# Side-chain swaps in a minibinder against thiamine diphosphokinase

The target was thiamine diphosphokinase from Bacillaceae: MTRVGIVGNGPKEQLPNLLTYQEEVDFWIGADRGALYLAEQGITIDIALGDFDSVTESEYAIIEKHAELFDKHPVMKNQTDLEIAIETGKKKEASEFYLFGATGGRLDHALMNLQLLYPLLQQGKRAVILDKGNRIEMLKPGSYSVEEEGYSYISFLAFTPVAAGLTLTGFVYPLENKTIHWGSSLCISNELSQKKGTFSFSKGILILVKSYDAV

The starting binder was a 69-residue helical miniprotein: NSEFTDEELQYFRQWIEFMAKLGPSPFSAALLFILFKIYKDDPEIVKIFYEALADHPELLEQIEELANQ

In silico complex, binder last:
Amino acid sequence: MTRVGIVGNGPKEQLPNLLTYQEEVDFWIGADRGALYLAEQGITIDIALGDFDSVTESEYAIIEKHAELFDKHPVMKNQTDLEIAIETGKKKEASEFYLFGATGGRLDHALMNLQLLYPLLQQGKRAVILDKGNRIEMLKPGSYSVEEEGYSYISFLAFTPVAAGLTLTGFVYPLENKTIHWGSSLCISNELSQKKGTFSFSKGILILVKSYDAV
Amino acid sequence: NSEFTDEELQYFRQWIEFMAKLGPSPFSAALLFILFKIYKDDPEIVKIFYEALADHPELLEQIEELANQ
């Protein structure tokens, strides 16, 4: 079961410390400038992919020193570099996807990247988007346990127009069988009242965000 | 024949109509396409979907392009 880390070309200043995830990632893919970000932190890149049209010659040399494989491809494909990296991870039979450098830039790109969590969820993969202050995942109906994992806030947002049956136990603001709607702030910035909490819901798709105030 | 109540379906209608008002954009087309993929087997949601998009042929074209990828 391979756990893949993918670093995209989002702003460098919005990345978390990638070294803290080395114990959780078996295989690193760097997409475009994401490959440079991995190299700059001294992380061996298993595959560097993209057209690399936004890197300088000296930056390319740095990537080359840290990459085991290159997959240079034209920018005119039907897929983004992040999508290609996800497909590469699937070919390695990855079951878990850690997506970095997917937020913080153009808003339309970040929103498009967020929706990539849905096909992975549909295919039974675990996927998370990570940036400097956020851990974002998409969930289908079910029952879950949750820990703070060093974050301050836990937020639930409806990805679909309705998410029904939301029950939160072990939270500062508990809920029982509550329906939330797209655009609702009802379940934003909750906190655990104990070490572990539980939640469940019966209909819809939720986005779970763990966050803290990052500078 | 829907997993959602009439009240819940009303939120689906409001959401789809809101996204349709945004007009053709990568954001609204992508979200509408994902919603359609999630609930394509729910006849009430499919009905609402086509009713709300009847007056938005450019947006419908964008969703169909995404479905063919």

The modelled site had two neighboring parts. Binder helix 1 and the loop before it lay against the target's Pro161, Val162, His181, Trp182 and Lys203. Binder helix 2 covered the target's helical residues Leu111, Met112, Gln115 and Tyr118, along with the loop from Phe159 to Pro161.

Nothing was measured in a lab: all structures were computed, and each outcome reflects a prediction of the interface. Every trial made swaps in the template, meaning the best design so far, and was compared with it. Swapped residues always belong to the binder, and their contact partners to the target.

Trial 1. Phe12Leu changed a helix 1 ring that rested on Pro161 and Val162, and Ile38Asp changed a helix 2 residue lying against Tyr118. The variant ranked far lower and could not be placed reliably on the target. A carboxylate is costly to bury against an aromatic ring, which may have contributed.

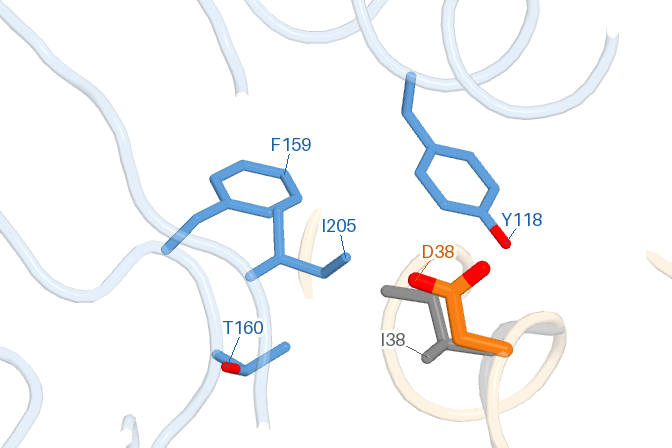
Ile38Asp near target Tyr118 and Ile205, with the variant laid onto the template's pose and, as in all close-ups, the old side chain gray, the new one orange and target residues blue. In every panel, a dashed line is a polar contact in that particular model; the discussion ignores those that don't recur across predictions.

Trial 2. Trp15Thr replaced the indole touching Pro161 and Trp182. Ile34Arg altered a contact with Gln115, Tyr118 and Phe159, and Ile38Asn another with Tyr118. Predicted binding was much weaker, with no dependable pose. Stripping nonpolar surface from both helices at once probably left too little to hold them in place.

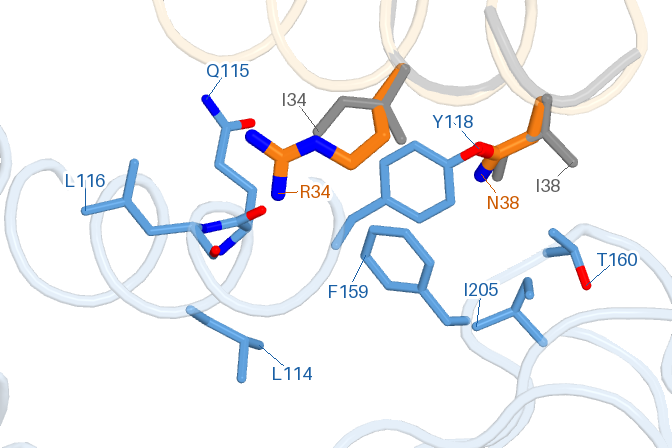
Ile34Arg and Ile38Asn, overlaid on the template's pose, with target Gln115, Tyr118 and Phe159.

Trial 3. On helix 2, Phe27Asn took away the ring touching Leu111, while Ile38Phe put a ring where isoleucine met Tyr118. This pair ranked far worse, and its placement was uncertain. Asparagine offers a leucine little to pack against, and phenylalanine may have been too bulky at 38.

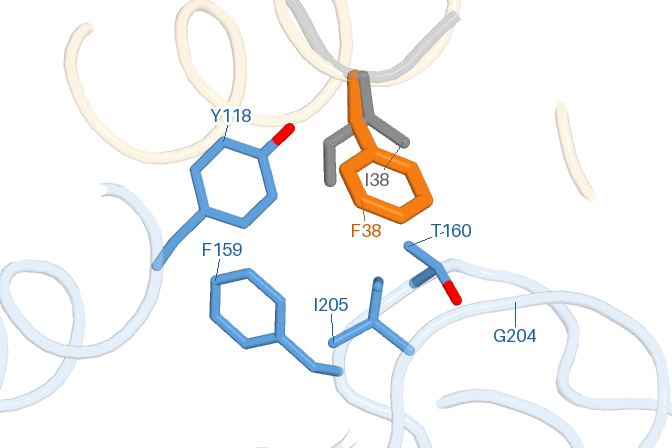
Ile38Phe beside target Tyr118, Thr160 and Ile205, with the variant superposed on the template's pose.

Trial 4. Tyr11Ser shortened a helix 1 side chain that reached Val162 and His181, and Ile38Arg brought a long, charged one to the Tyr118 contact. The design fell far below the template and had no trustworthy pose. A charge in the nonpolar setting of position 38 is one plausible cause, though the two swaps could not be separated.

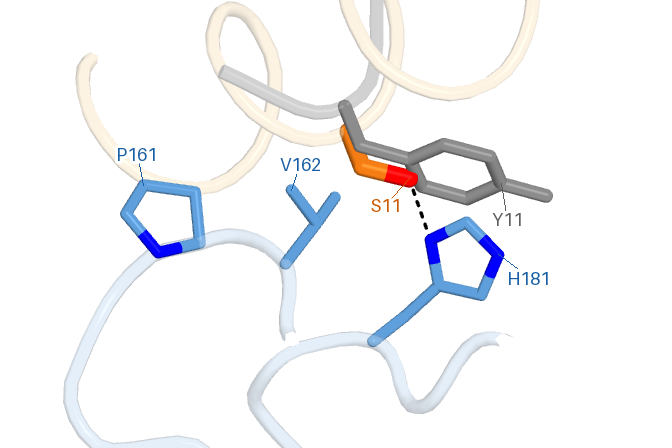
Tyr11Ser with target Pro161, Val162 and His181.

Trial 5. In the opening loop, Glu3Asp changed a residue whose backbone hydrogen-bonded to Lys203, and Thr5Val one that only grazed it. Phe12Ala removed the ring on Pro161 and Val162. The variant was predicted to bind much more weakly, and its position was unresolved. A lone methyl at 12 may have left Pro161 poorly covered.

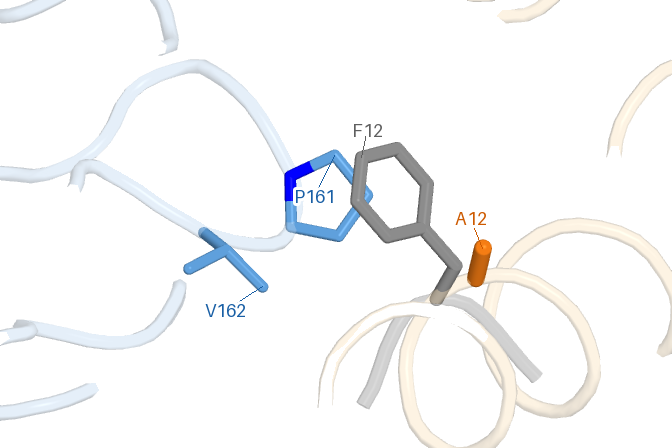
Phe12Ala facing target Pro161 and Val162.

Trial 6. Glu8Gln neutralized a helix 1 residue that touched Val162 and formed a salt bridge with Lys203. Trp15Phe put a smaller ring at the Pro161 and Trp182 contact. The result ranked lower, without a convincing pose. Although conservative, these swaps gave up a charge pair and some aromatic surface, and either could have mattered.

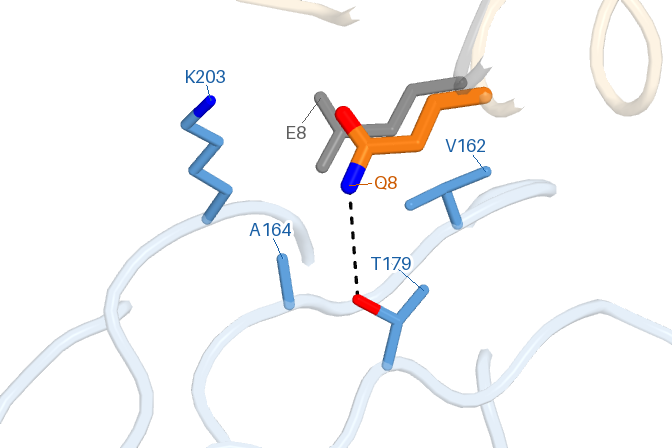
Glu8Gln near target Val162 and Lys203.

Trial 7. Glu8Met made the partner of Lys203 nonpolar, and Leu35Phe enlarged a helix 2 residue resting on Pro161. Binding was predicted to be weaker, and the pose was doubtful. Methionine cannot form a salt bridge, and a ring at 35 may have crowded the target loop.

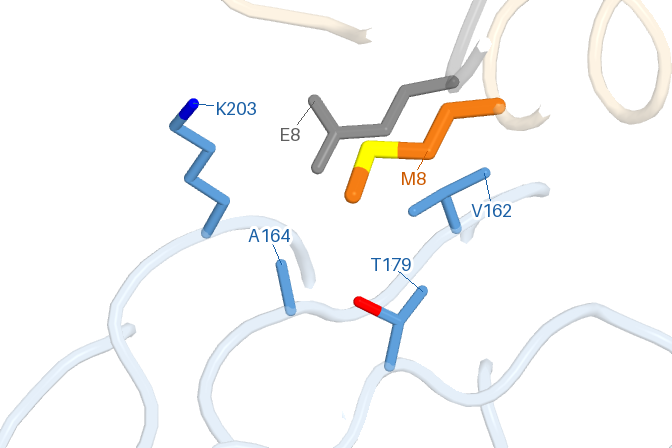
Glu8Met alongside target Val162, Ala164 and Lys203.

Trial 8. Glu8Tyr, Tyr11Met and Phe12Val changed three helix 1 residues around Val162, which also touched Lys203, His181 and Pro161, respectively. The ranking dropped sharply, and no reliable arrangement emerged. Losing both the acid at 8 and the flat ring at 12 may have unseated the helix.

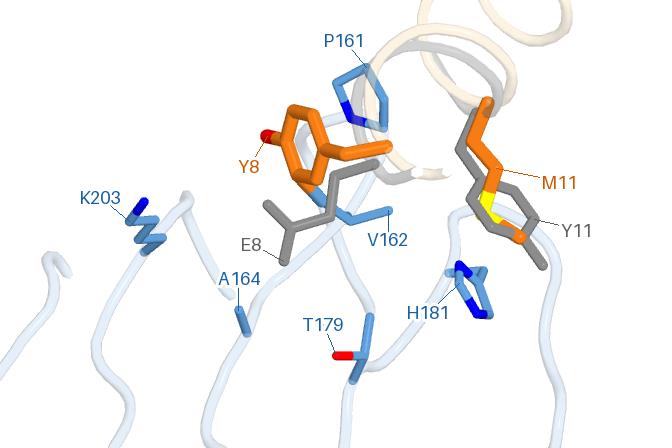
Glu8Tyr and Tyr11Met with target Val162, His181 and Lys203.

Trial 9. Glu3Asp and Glu8Gln altered two partners of Lys203, Phe27Trp enlarged the ring on Leu111, and Leu35Gly removed the side chain on Pro161. The variant ranked far worse and could not be positioned with confidence. Besides the missing charge at 8, glycine was a suspect, since it offers no side chain for packing and tends to destabilize helices.

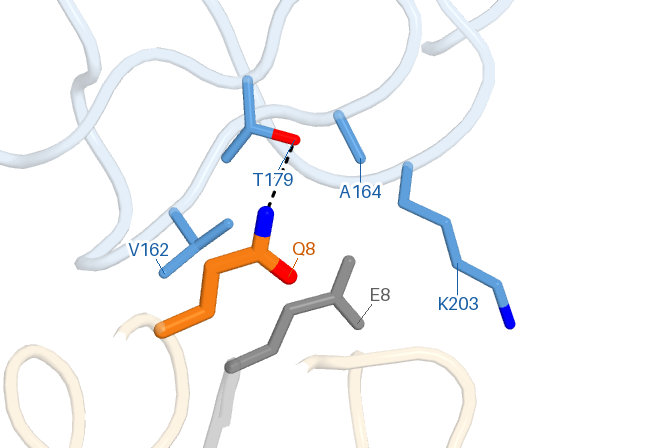
Glu8Gln among target Val162, Thr179 and Lys203.

Trial 10. Phe12Ile changed the contact with Pro161 and Val162, and Phe27His the one with Leu111. Ile34Leu reshaped the residue meeting Gln115, Tyr118 and Phe159, while Tyr39His shortened the one on Thr160. Predicted binding was far weaker, with the pose left unsettled. Several modest changes of shape may have added up, but no single cause could be identified.

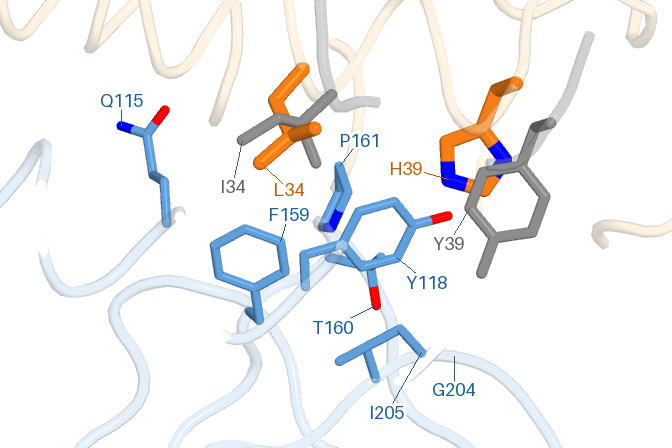
Ile34Leu and Tyr39His near target Tyr118, Phe159 and Thr160.

Trial 11. Glu3Pro and Glu8Leu replaced the residues that held Lys203 by a backbone hydrogen bond and a salt bridge, and Trp15Tyr changed the ring on Pro161 and Trp182. This design ranked much lower and lacked a credible pose. Proline restricts the backbone, leucine has no charge and tyrosine covers less area than tryptophan, so all three were possible causes.

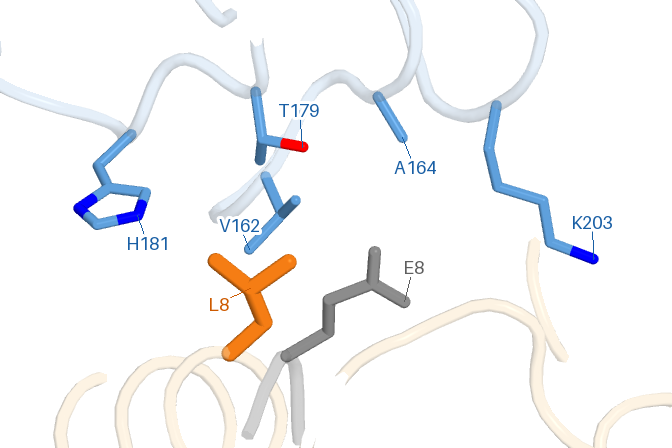
Glu8Leu next to target Val162 and Lys203.

Trial 12. On helix 2, Phe27Tyr added a hydroxyl to the ring on Leu111, Leu35Val shortened the residue on Pro161, and Lys37Asp reversed the charge of one with no steady target contact. The variant was predicted to bind more tightly and became the template. Tyr27 touched Gln115 as well as Leu111, Val35 still met Pro161, and Asp37 hydrogen-bonded to Tyr118. A carboxylate is a good acceptor for a tyrosine hydroxyl, so the gain may have come from adding polar partners while preserving the packing.

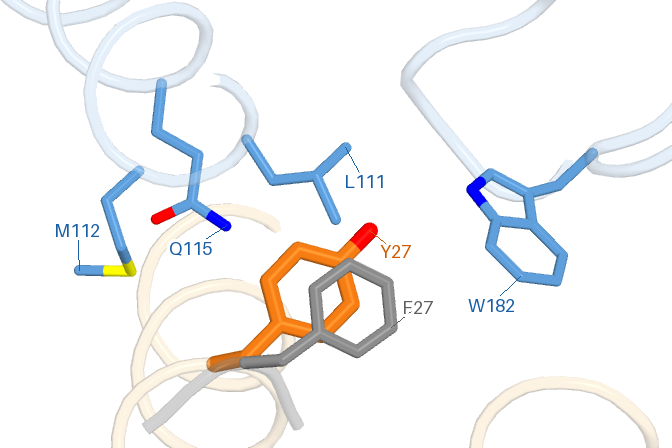
Phe27Tyr with target Leu111, Met112 and Gln115.

Trial 13. Ala30Asn changed a helix 2 residue that only brushed Gln115 in the new template, and Leu31Met changed its neighbor, which lay against Gln115 and Phe159. The pair ranked higher and was carried forward. Asn30 packed against Gln115 and hydrogen-bonded to it, Met31 kept both contacts, and Tyr27 now reached Met112. Amides can both donate and accept hydrogen bonds, which probably made asparagine a good match for the glutamine, though flexible methionine may also have helped.

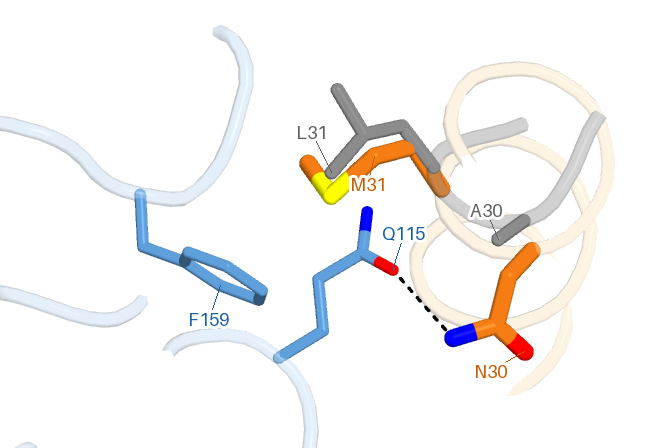
Leu31Met and Ala30Asn beside target Gln115 and Phe159.

Trial 14. Glu3Ile replaced the loop residue whose backbone bonded to Lys203, and Tyr11Ala removed the ring on Val162 and His181. This variant ranked better, so both swaps entered the template. Ile3 kept the backbone bond and also packed against Lys203, plausibly using the lysine's hydrocarbon stem. Ala11 made only glancing contact with Pro161, Val162 and His181. The ring at 11 was evidently dispensable here, which makes Ile38Arg the likelier cause of the loss in trial 4.

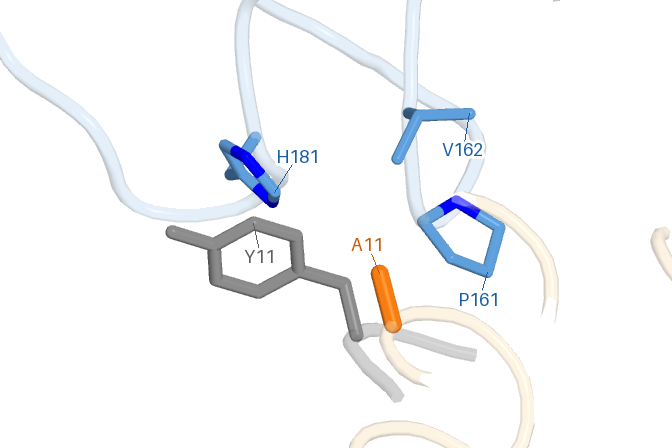
Tyr11Ala opposite target Pro161, Val162 and His181.

Trial 15. Phe4Asn and Glu8Lys changed two residues touching Val162 and Lys203, the latter swap reversing the salt bridge's acidic charge. Tyr27Val shrank the residue on Leu111, Met112 and Gln115, and Asp37Glu lengthened the hydrogen-bond partner of Tyr118. The variant was predicted to bind far more weakly. Val27 still met Leu111 and Met112 and had a backbone hydrogen bond with Gln115, but Asn4, Lys8 and Glu37 had no steady contacts. Ile3 also lost Lys203, and Met31 lost Phe159. Repulsion between Lys8 and Lys203, together with the missing ring at 4, probably released this end of the binder.

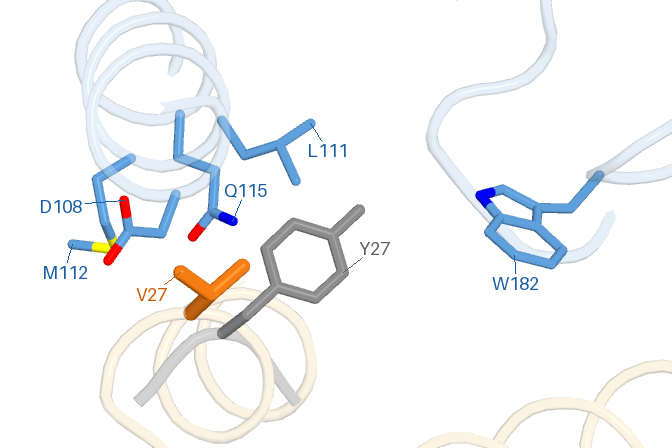
Tyr27Val near target Leu111, Met112 and Gln115.

Trial 16. On helix 1, Gln10Glu changed a residue with no lasting target contact, and Phe12His the ring on Pro161. On helix 2, Pro26Lys replaced a residue touching Met112, and Ile38Leu the one on Tyr118. Tighter binding was predicted, and all four swaps were kept. Lys26 retained Met112 and formed a salt bridge with target Glu83, while Leu38 reached Ile205 as well as Tyr118. His12 still lay on Pro161, and Glu10 stayed clear of the target. The new charge pair and wider nonpolar contact probably outweighed the packing that Glu8 lost with Val162 and Asn30 lost with Gln115.

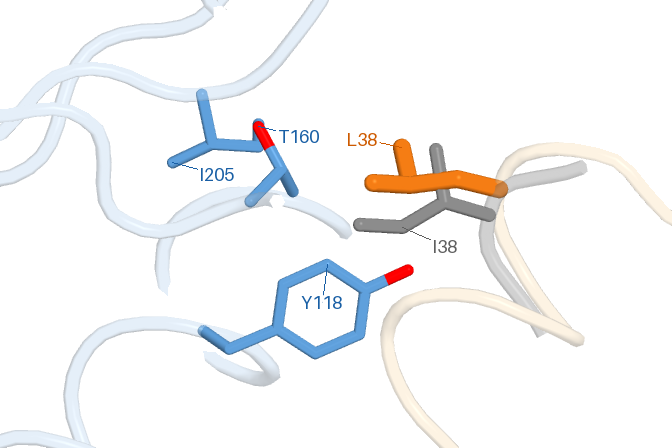
Ile38Leu with target Tyr118, Thr160 and Ile205.

Trial 17. On helix 1, Glu8Arg replaced the salt-bridge partner of Lys203, Ala11Ile enlarged the residue skimming Pro161, Val162 and His181, and Phe18Leu removed a ring lying on Trp182. The design ranked far below the template. Ile11 packed against all three neighbors and Leu38 gained Gly204, but Leu18 scarcely reached Trp182 and Arg8 found no steady partner. Ile3 lost its backbone bond, and Phe4 came away from Val162 and Lys203. As in trial 15, a positive charge at 8 may have pushed the opening loop off the target.

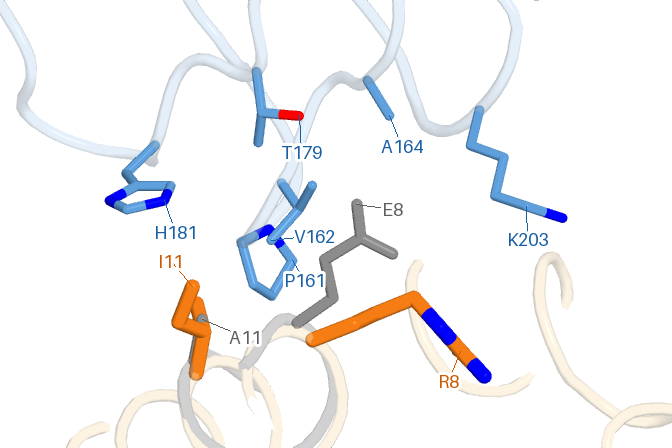
Ala11Ile and Glu8Arg near target Val162, His181 and Lys203.

Trial 18. Lys21Ala on helix 1 and Ile63Thr on helix 4 changed residues that had no steady contact with the target. The ranking was essentially unchanged, and the template was retained. Neither new side chain engaged the target, which probably explains the lack of effect.

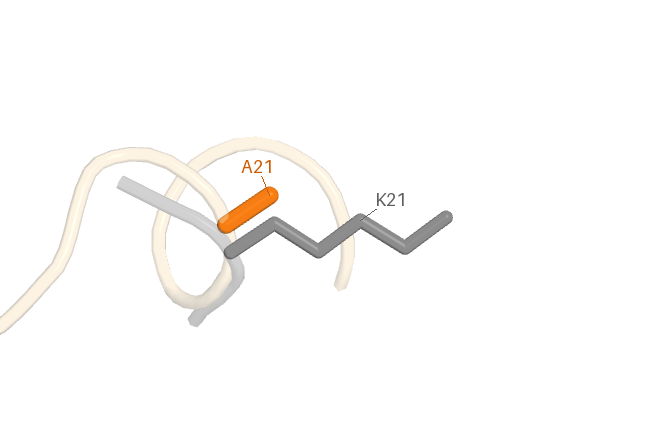
Lys21Ala, with no target residue close enough to be drawn.

The best design overall came from trial 16 and carried the swaps from trials 12, 13, 14 and 16. It ranked far higher than the start and had a confidently predicted interface: NSIFTDEELEAHRQWIEFMAKLGPSKYSANMLFIVFDLYKDDPEIVKIFYEALADHPELLEQIEELANQ

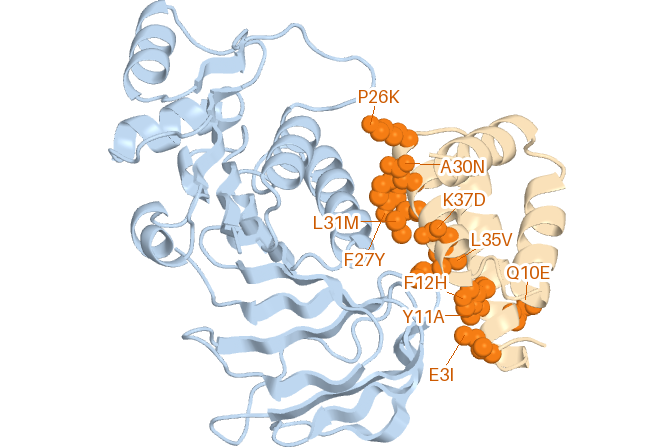
The whole final complex, with the target pale blue, the binder pale orange and side chains that differ from the start shown as orange spheres.

Because swaps always came in groups, the preferences at single positions are inferences. At the binder's N-terminal end, the predictions favor an acid at 8 to pair with target Lys203, supported by Phe4 and Ile3. Every variant that replaced Glu8 ranked lower. Along helix 1, they favor a flat ring at 12 over Pro161, either phenylalanine or histidine, with Trp15, Phe18 and Met19 covering Trp182. Alanine sufficed at 11.

On helix 2, the predictions favor nonpolar packing edged with polar partners. Tyr27 covered Leu111, Met112 and Gln115, Met31 and Ile34 met Phe159, Val35 met Pro161, and Leu38 spanned Tyr118 and Ile205. Around them, Lys26 paired with Glu83, while Asn30, Asp37 and Tyr39 hydrogen-bonded to Gln115, Tyr118 and the backbone of Gly204, respectively. The predictions argue against a neutral or positive residue at 8, aliphatic side chains at 12, anything smaller than tryptophan at 15, and charged, polar or aromatic residues at 38.